# Design review: a minibinder for a GIY-YIG nuclease family protein

The target was a GIY-YIG nuclease family protein from Bacteroidota.

Target sequence: MKTKKELKDIYKEMKFKMGVFQIRNMVNGKIYVEGSLDLVAIWNRHKFQLKMGVHPNEELQNDWKELGEEHFAYEILSEIKQDDTENVDYLKEVRQLELLFIEELQPFDEKGYNRRRRV

Starting binder: MTVRERLEAGIRVAGRLVDPYDAFIHLLRAADRIERQARARGDRRSEREAQEGKAIIRAIIERLQ

All structures and binding effects described here come from computation, not experiment.

## 1. G10R/L17E/F24R/R33H

G10R/L17E/F24R/R33H ranked far below its parent, the starting design, and could not be placed reliably on the target. In the parent, the binder's loop residue Leu17 lay against target Ile80 and Leu97, while Arg33 in helix 2 formed a salt bridge with target Glu103. Binder Gly10 only grazed the target, and Phe24 made no lasting contact. A charge facing the hydrophobic pair was a plausible cause, though not isolated here.

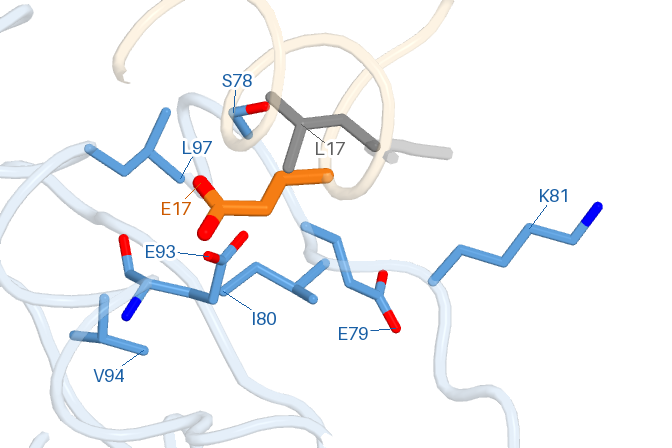
L17E overlaid on the parent's pose near target Ile80 and Leu97, with the old side chain gray, the new one orange and target residues blue. Here and below, any dashes link polar atoms that lie close in one sampled model; the description keeps to bonds found in a majority of the models.

## 2. G10P/L17E/I34V/R63E

Predicted binding was greatly reduced by G10P/L17E/I34V/R63E, and no dependable pose emerged. The binder again lost Leu17, and Ile34, which had touched target Glu103, was shortened. Binder Arg63 had no stable partner on the target. Proline lacks a backbone hydrogen-bond donor, so Pro10 may also have disrupted helix 1.

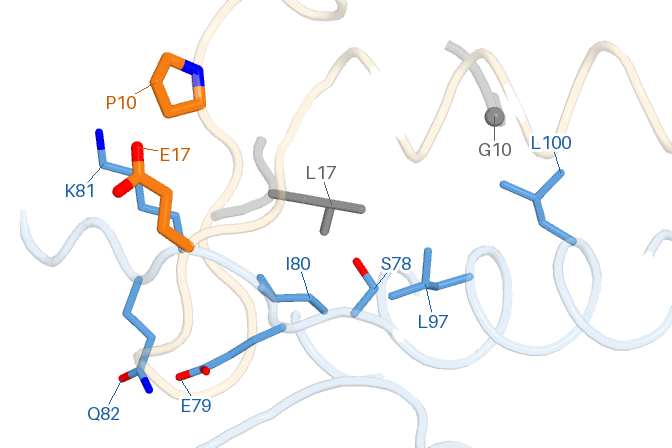
L17E and G10P on the parent's pose, with target Ile80, Leu97 and Leu100.

## 3. R16Q/V18T/R29P/A30L

The R16Q/V18T/R29P/A30L variant was predicted to bind much more weakly, and its placement was uncertain. Binder Arg16 and Arg29 had formed salt bridges with target Glu93 and Glu104, respectively, and both charges were removed. Proline could also have distorted helix 2, and leucine may have been crowded where binder Ala30 had met target Glu103 and Glu104.

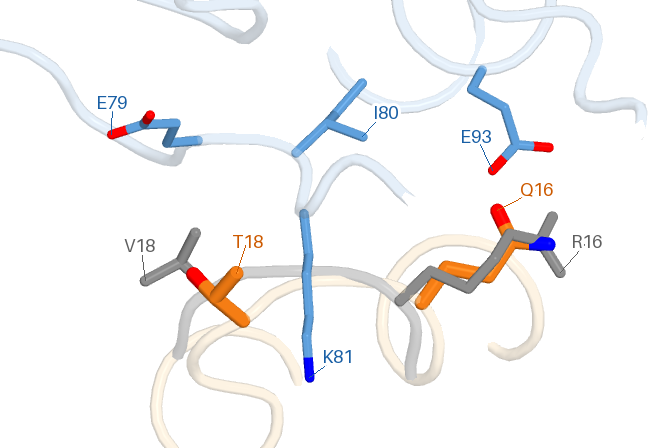
R16Q and V18T on the parent's pose, with target Glu79, Lys81 and Glu93.

## 4. L17S/V18E/L27I/R33P

L17S/V18E/L27I/R33P ranked lower than the parent. Binder Ser17 traded leucine's hydrophobic packing for a hydrogen bond to the backbone of target Glu79. Binder Glu18 kept the main-chain hydrogen bond to Glu79 but brought a like charge close to it. In helix 2, Ile27 still met target Leu100, while Pro33 touched target Glu103 without a salt bridge. Lost packing and poorer charge pairing probably both contributed.

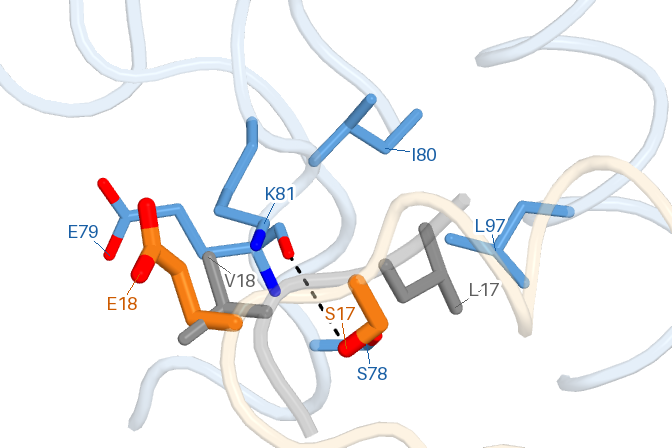
L17S and V18E beside target Glu79, Ile80, Lys81 and Leu97.

## 5. R16W/L17I/D22E/L27S

The predicted effect of R16W/L17I/D22E/L27S was strongly negative, with no trustworthy pose. Binder position 17 stayed hydrophobic, and Asp22 had only brushed target Leu77. However, tryptophan could not reproduce the salt bridge to target Glu93, and a small polar serine was probably a poor cover for target Leu100. The mutations' separate effects remained unknown.

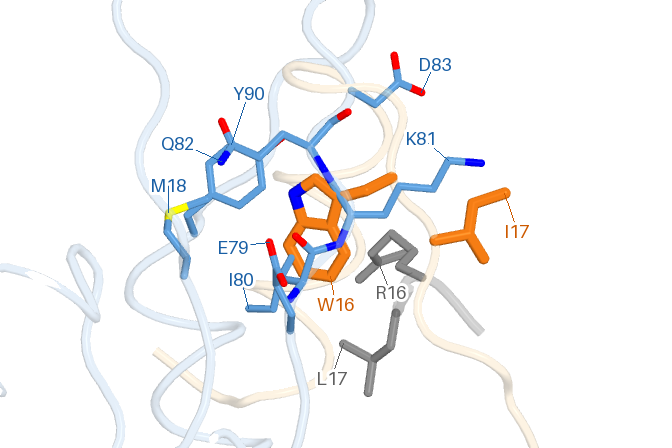
R16W and L17I on the parent's pose, with target Ile80, Lys81 and Tyr90.

## 6. G10M/R16F/L17D/V18D

G10M/R16F/L17D/V18D was expected to hurt binding severely, and the complex could not be modelled with confidence. The binder lost the charge of Arg16 and gained aspartates where Leu17 and Val18 had rested on target residues including Glu79 and Ile80. Such an acidic loop would probably be repelled by Glu79 and be costly to bury against Ile80.

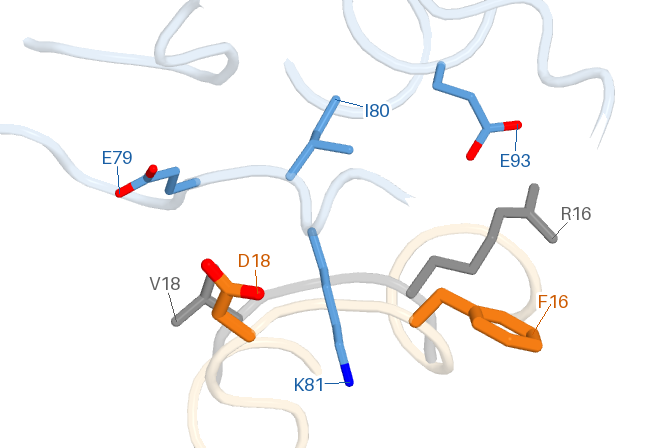
R16F and V18D on the parent's pose, with target Glu79, Lys81 and Glu93.

## 7. L17E/R29F/R33H/R63E

With L17E/R29F/R33H/R63E, predicted binding fell sharply and no clear binding mode was found. Besides Leu17, the binder gave up the helix 2 arginines that had paired with target Glu104 and Glu103. Every mutation shifted the binder toward negative charge, which likely suited this acidic surface poorly.

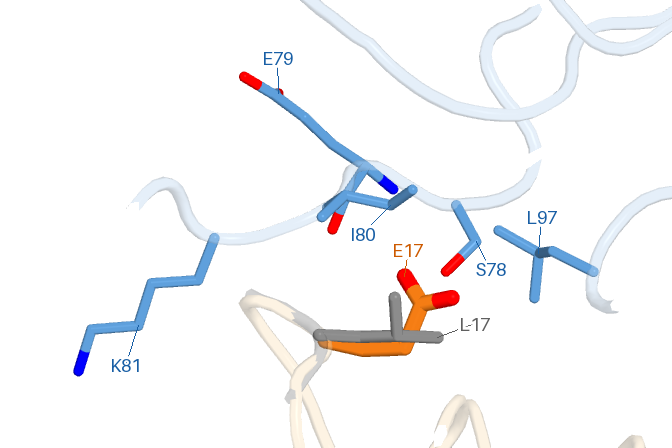
L17E on the parent's pose, with target Glu79, Ile80 and Leu97.

## 8. V13A/R16E/V18R/R33K

V13A/R16E/V18R/R33K ranked much lower, yielding no reliable complex even with binder Leu17 intact. Alanine offered less surface where binder Val13 had met target Gln96 and Leu97. Reversing the charge of binder Arg16 may also have turned its attraction to target Glu93 into repulsion.

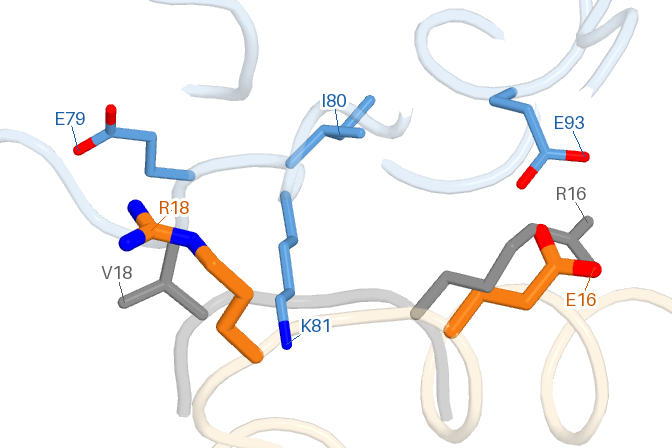
V18R and R16E on the parent's pose, with target Glu79, Lys81 and Glu93.

## 9. L17E

L17E alone was predicted to bind far more weakly and left the pose uncertain. Leucine had covered target Ile80 and Leu97, where a carboxylate would presumably shed water with little compensation. This mutation was enough to account for the drops in variants 1, 2 and 7, although their other mutations were not necessarily harmless.

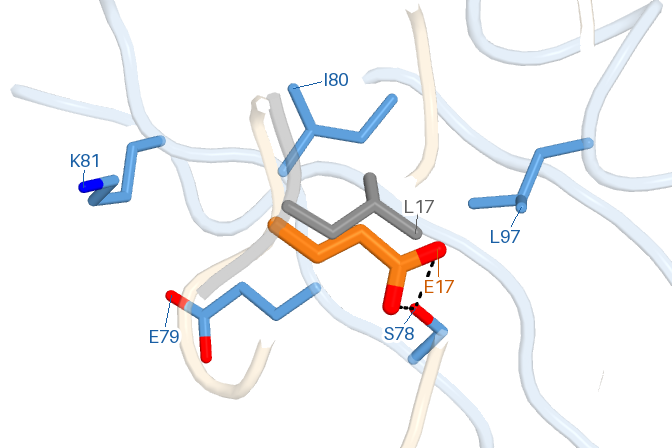
L17E with target Ser78, Ile80 and Leu97.

## 10. L17E/Y21L/R33H/E49Q

Predicted binding was much reduced for L17E/Y21L/R33H/E49Q, although this time a pose was obtained. Binder Glu17 hydrogen-bonded to target Ser78 and still touched Leu97, but no longer Ile80. Binder His33 made a hydrogen bond to target Glu103 in place of the salt bridge, while binder positions 21 and 49 had no consistent contacts. The new interactions, including a salt bridge from binder Arg16 to target Glu86, apparently did not make up for the losses.

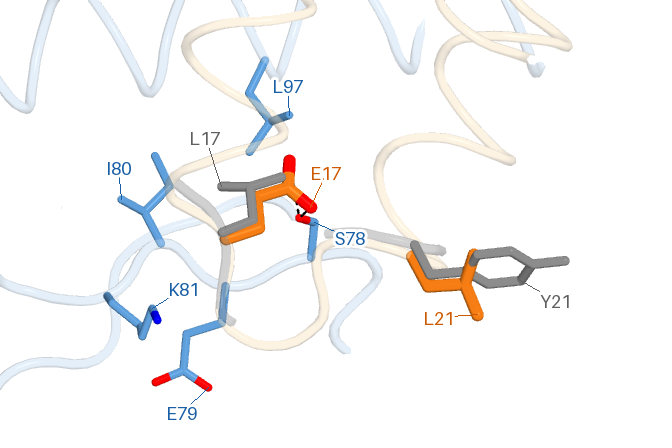
L17E and Y21L, with target Ser78, Ile80 and Leu97.

## 11. H26F

H26F improved predicted binding and became the new parent. In helix 2, His26 had lain against target Phe101 and Glu104, hydrogen-bonding to the latter. Phenylalanine gave up that bond but kept the packing and also reached target Leu100, so fuller coverage of this hydrophobic patch may explain the gain. Elsewhere, binder Arg16 picked up target Ile80, Glu86 and Val88, while binder Arg6 lost its salt bridge to target Glu103.

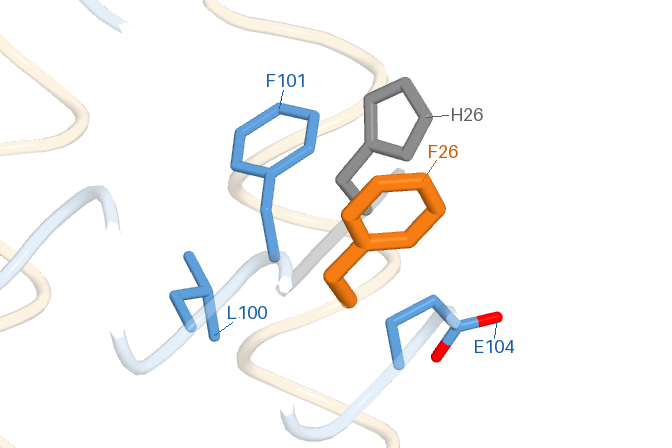
H26F beside target Leu100, Phe101 and Glu104.

## 12. A9R

Adding A9R to the H26F parent had a negative predicted effect, and it was not kept. Ala9 in helix 1 had only skimmed target Gln96. Arginine rested against both Gln96 and Lys92 of the target, bringing positive charges together, and binder Val13 lost its contact with Gln96. Repulsion and that loss plausibly outweighed the added packing.

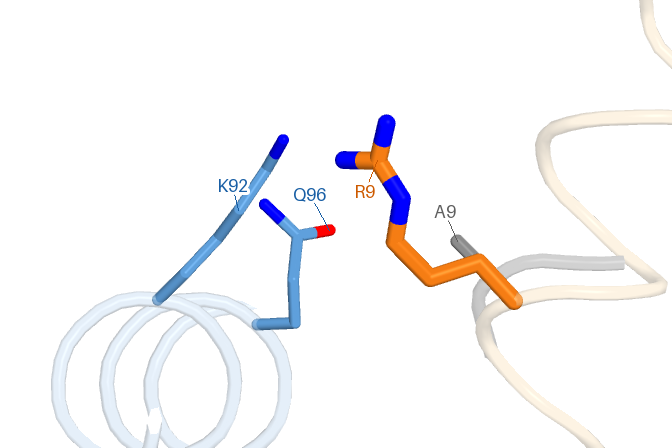
A9R beside target Lys92 and Gln96.

## 13. R33Q

R33Q ranked far lower than the parent and gave no convincing pose. Binder Arg33 had leaned on target Glu103 and formed a salt bridge that neutral glutamine could not. This suggested an important charge pair. Variant 4 had retained a pose without it, however, so the dependence may have been greater in this parent, where binder Arg6 no longer paired with Glu103.

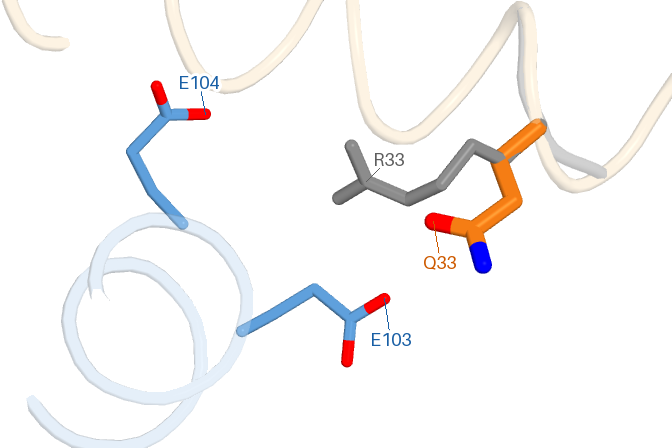
R33Q on the parent's pose, with target Glu103 and Glu104.

## 14. L27M

L27M left predicted binding essentially unchanged, and the parent was retained. Methionine in helix 2 contacted target Leu100 as leucine had, suggesting that a hydrophobic side chain of similar size could do the same job.

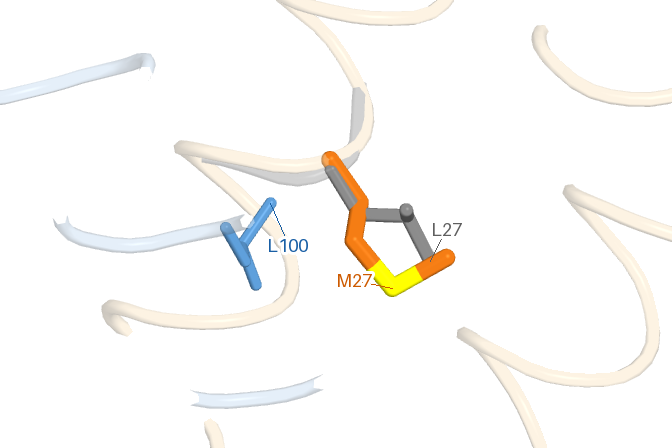
L27M beside target Leu100.

## 15. G10W/F26H/I34V/G53A

G10W/F26H/I34V/G53A was predicted to bind much more tightly and became the parent. Where binder Gly10 had made no stable contact, tryptophan spread across target Gln96, Leu99, Leu100 and Glu103 and hydrogen-bonded to Gln96, including its backbone. F26H undid the earlier mutation, restoring the hydrogen bond to target Glu104 and releasing Leu100. Binder Val34 gained contact with target Glu103, while Ala53 in helix 3 stayed outside the interface.

The large indole ring was a plausible source of the gain, and it may have made Phe26 unnecessary for covering target Leu100. No variant tested G10W alone, so the result belonged to the combination.

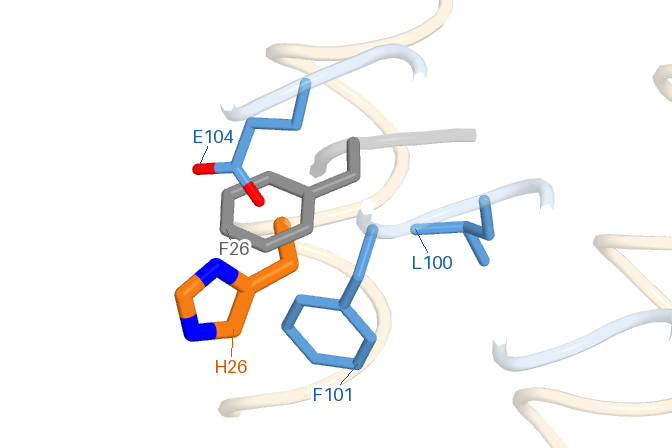
F26H beside target Leu100, Phe101 and Glu104.

## 16. R6Q/H26Y/A30Q/V34A

R6Q/H26Y/A30Q/V34A greatly reduced predicted binding, and the binder shifted on the target. Binder Gln6 lacked arginine's salt bridge to target Glu103, and Ala34 fell out of contact. Binder Tyr26 moved to target Gln22, Leu77 and Leu105, and binder Gln30 also met Leu105. Binder Trp10 left target Gln96 and gained Leu97 and Phe101. The larger side chains at 26 and 30 may not have fitted the original arrangement.

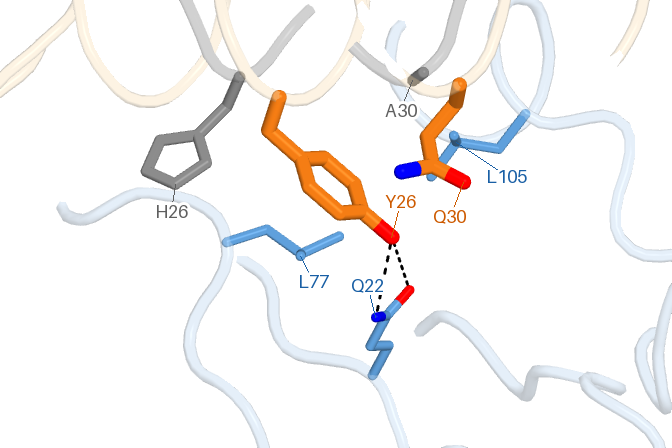
H26Y and A30Q with target Gln22, Leu77 and Leu105, the parent overlaid on the new pose.

## Final design and lessons

Variant 15 was the best design and ranked far above the start, from which it differed by G10W/I34V/G53A.

Final binder: MTVRERLEAWIRVAGRLVDPYDAFIHLLRAADRVERQARARGDRRSEREAQEAKAIIRAIIERLQ

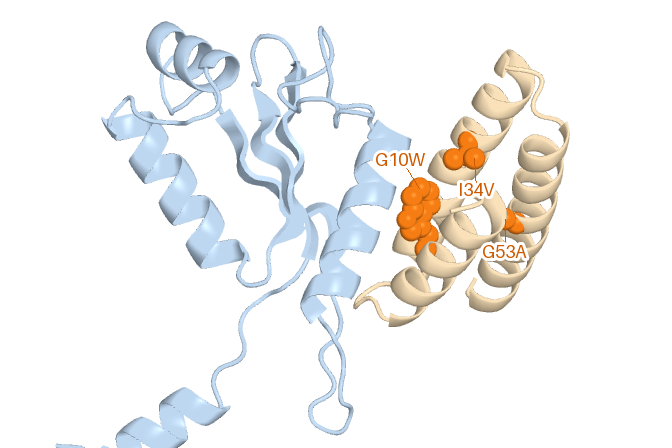
The final complex, with the target pale blue, the binder pale orange and the G10W/I34V/G53A side chains as orange spheres.

The predictions favored hydrophobic contacts flanked by positive charges. Binder Leu17 on target Ile80 and Leu97, and binder Arg33 on target Glu103, had the clearest support from single mutations. In the best model, binder Trp10, Val13 and Leu27 covered the target helix around Gln96, Leu97 and Leu100. Binder Arg6, Arg16 and Arg29 paired with target Glu103, Glu93 and Glu104, respectively, and the backbones of Arg16 and Val18 bonded to target Lys81 and Glu79.

Binder position 27 accepted leucine or methionine. Position 26 favored phenylalanine in the starting background, although histidine served alongside Trp10. Compact Ala30 and Val34 fitted against target Glu103.

The predictions argued against an acid at binder position 17, arginine at 9 and loss of the charge at 33. On weaker evidence from combined mutations, they also disfavored acids at 16 and 18, bulkier residues at 30 and prolines within the binding helices.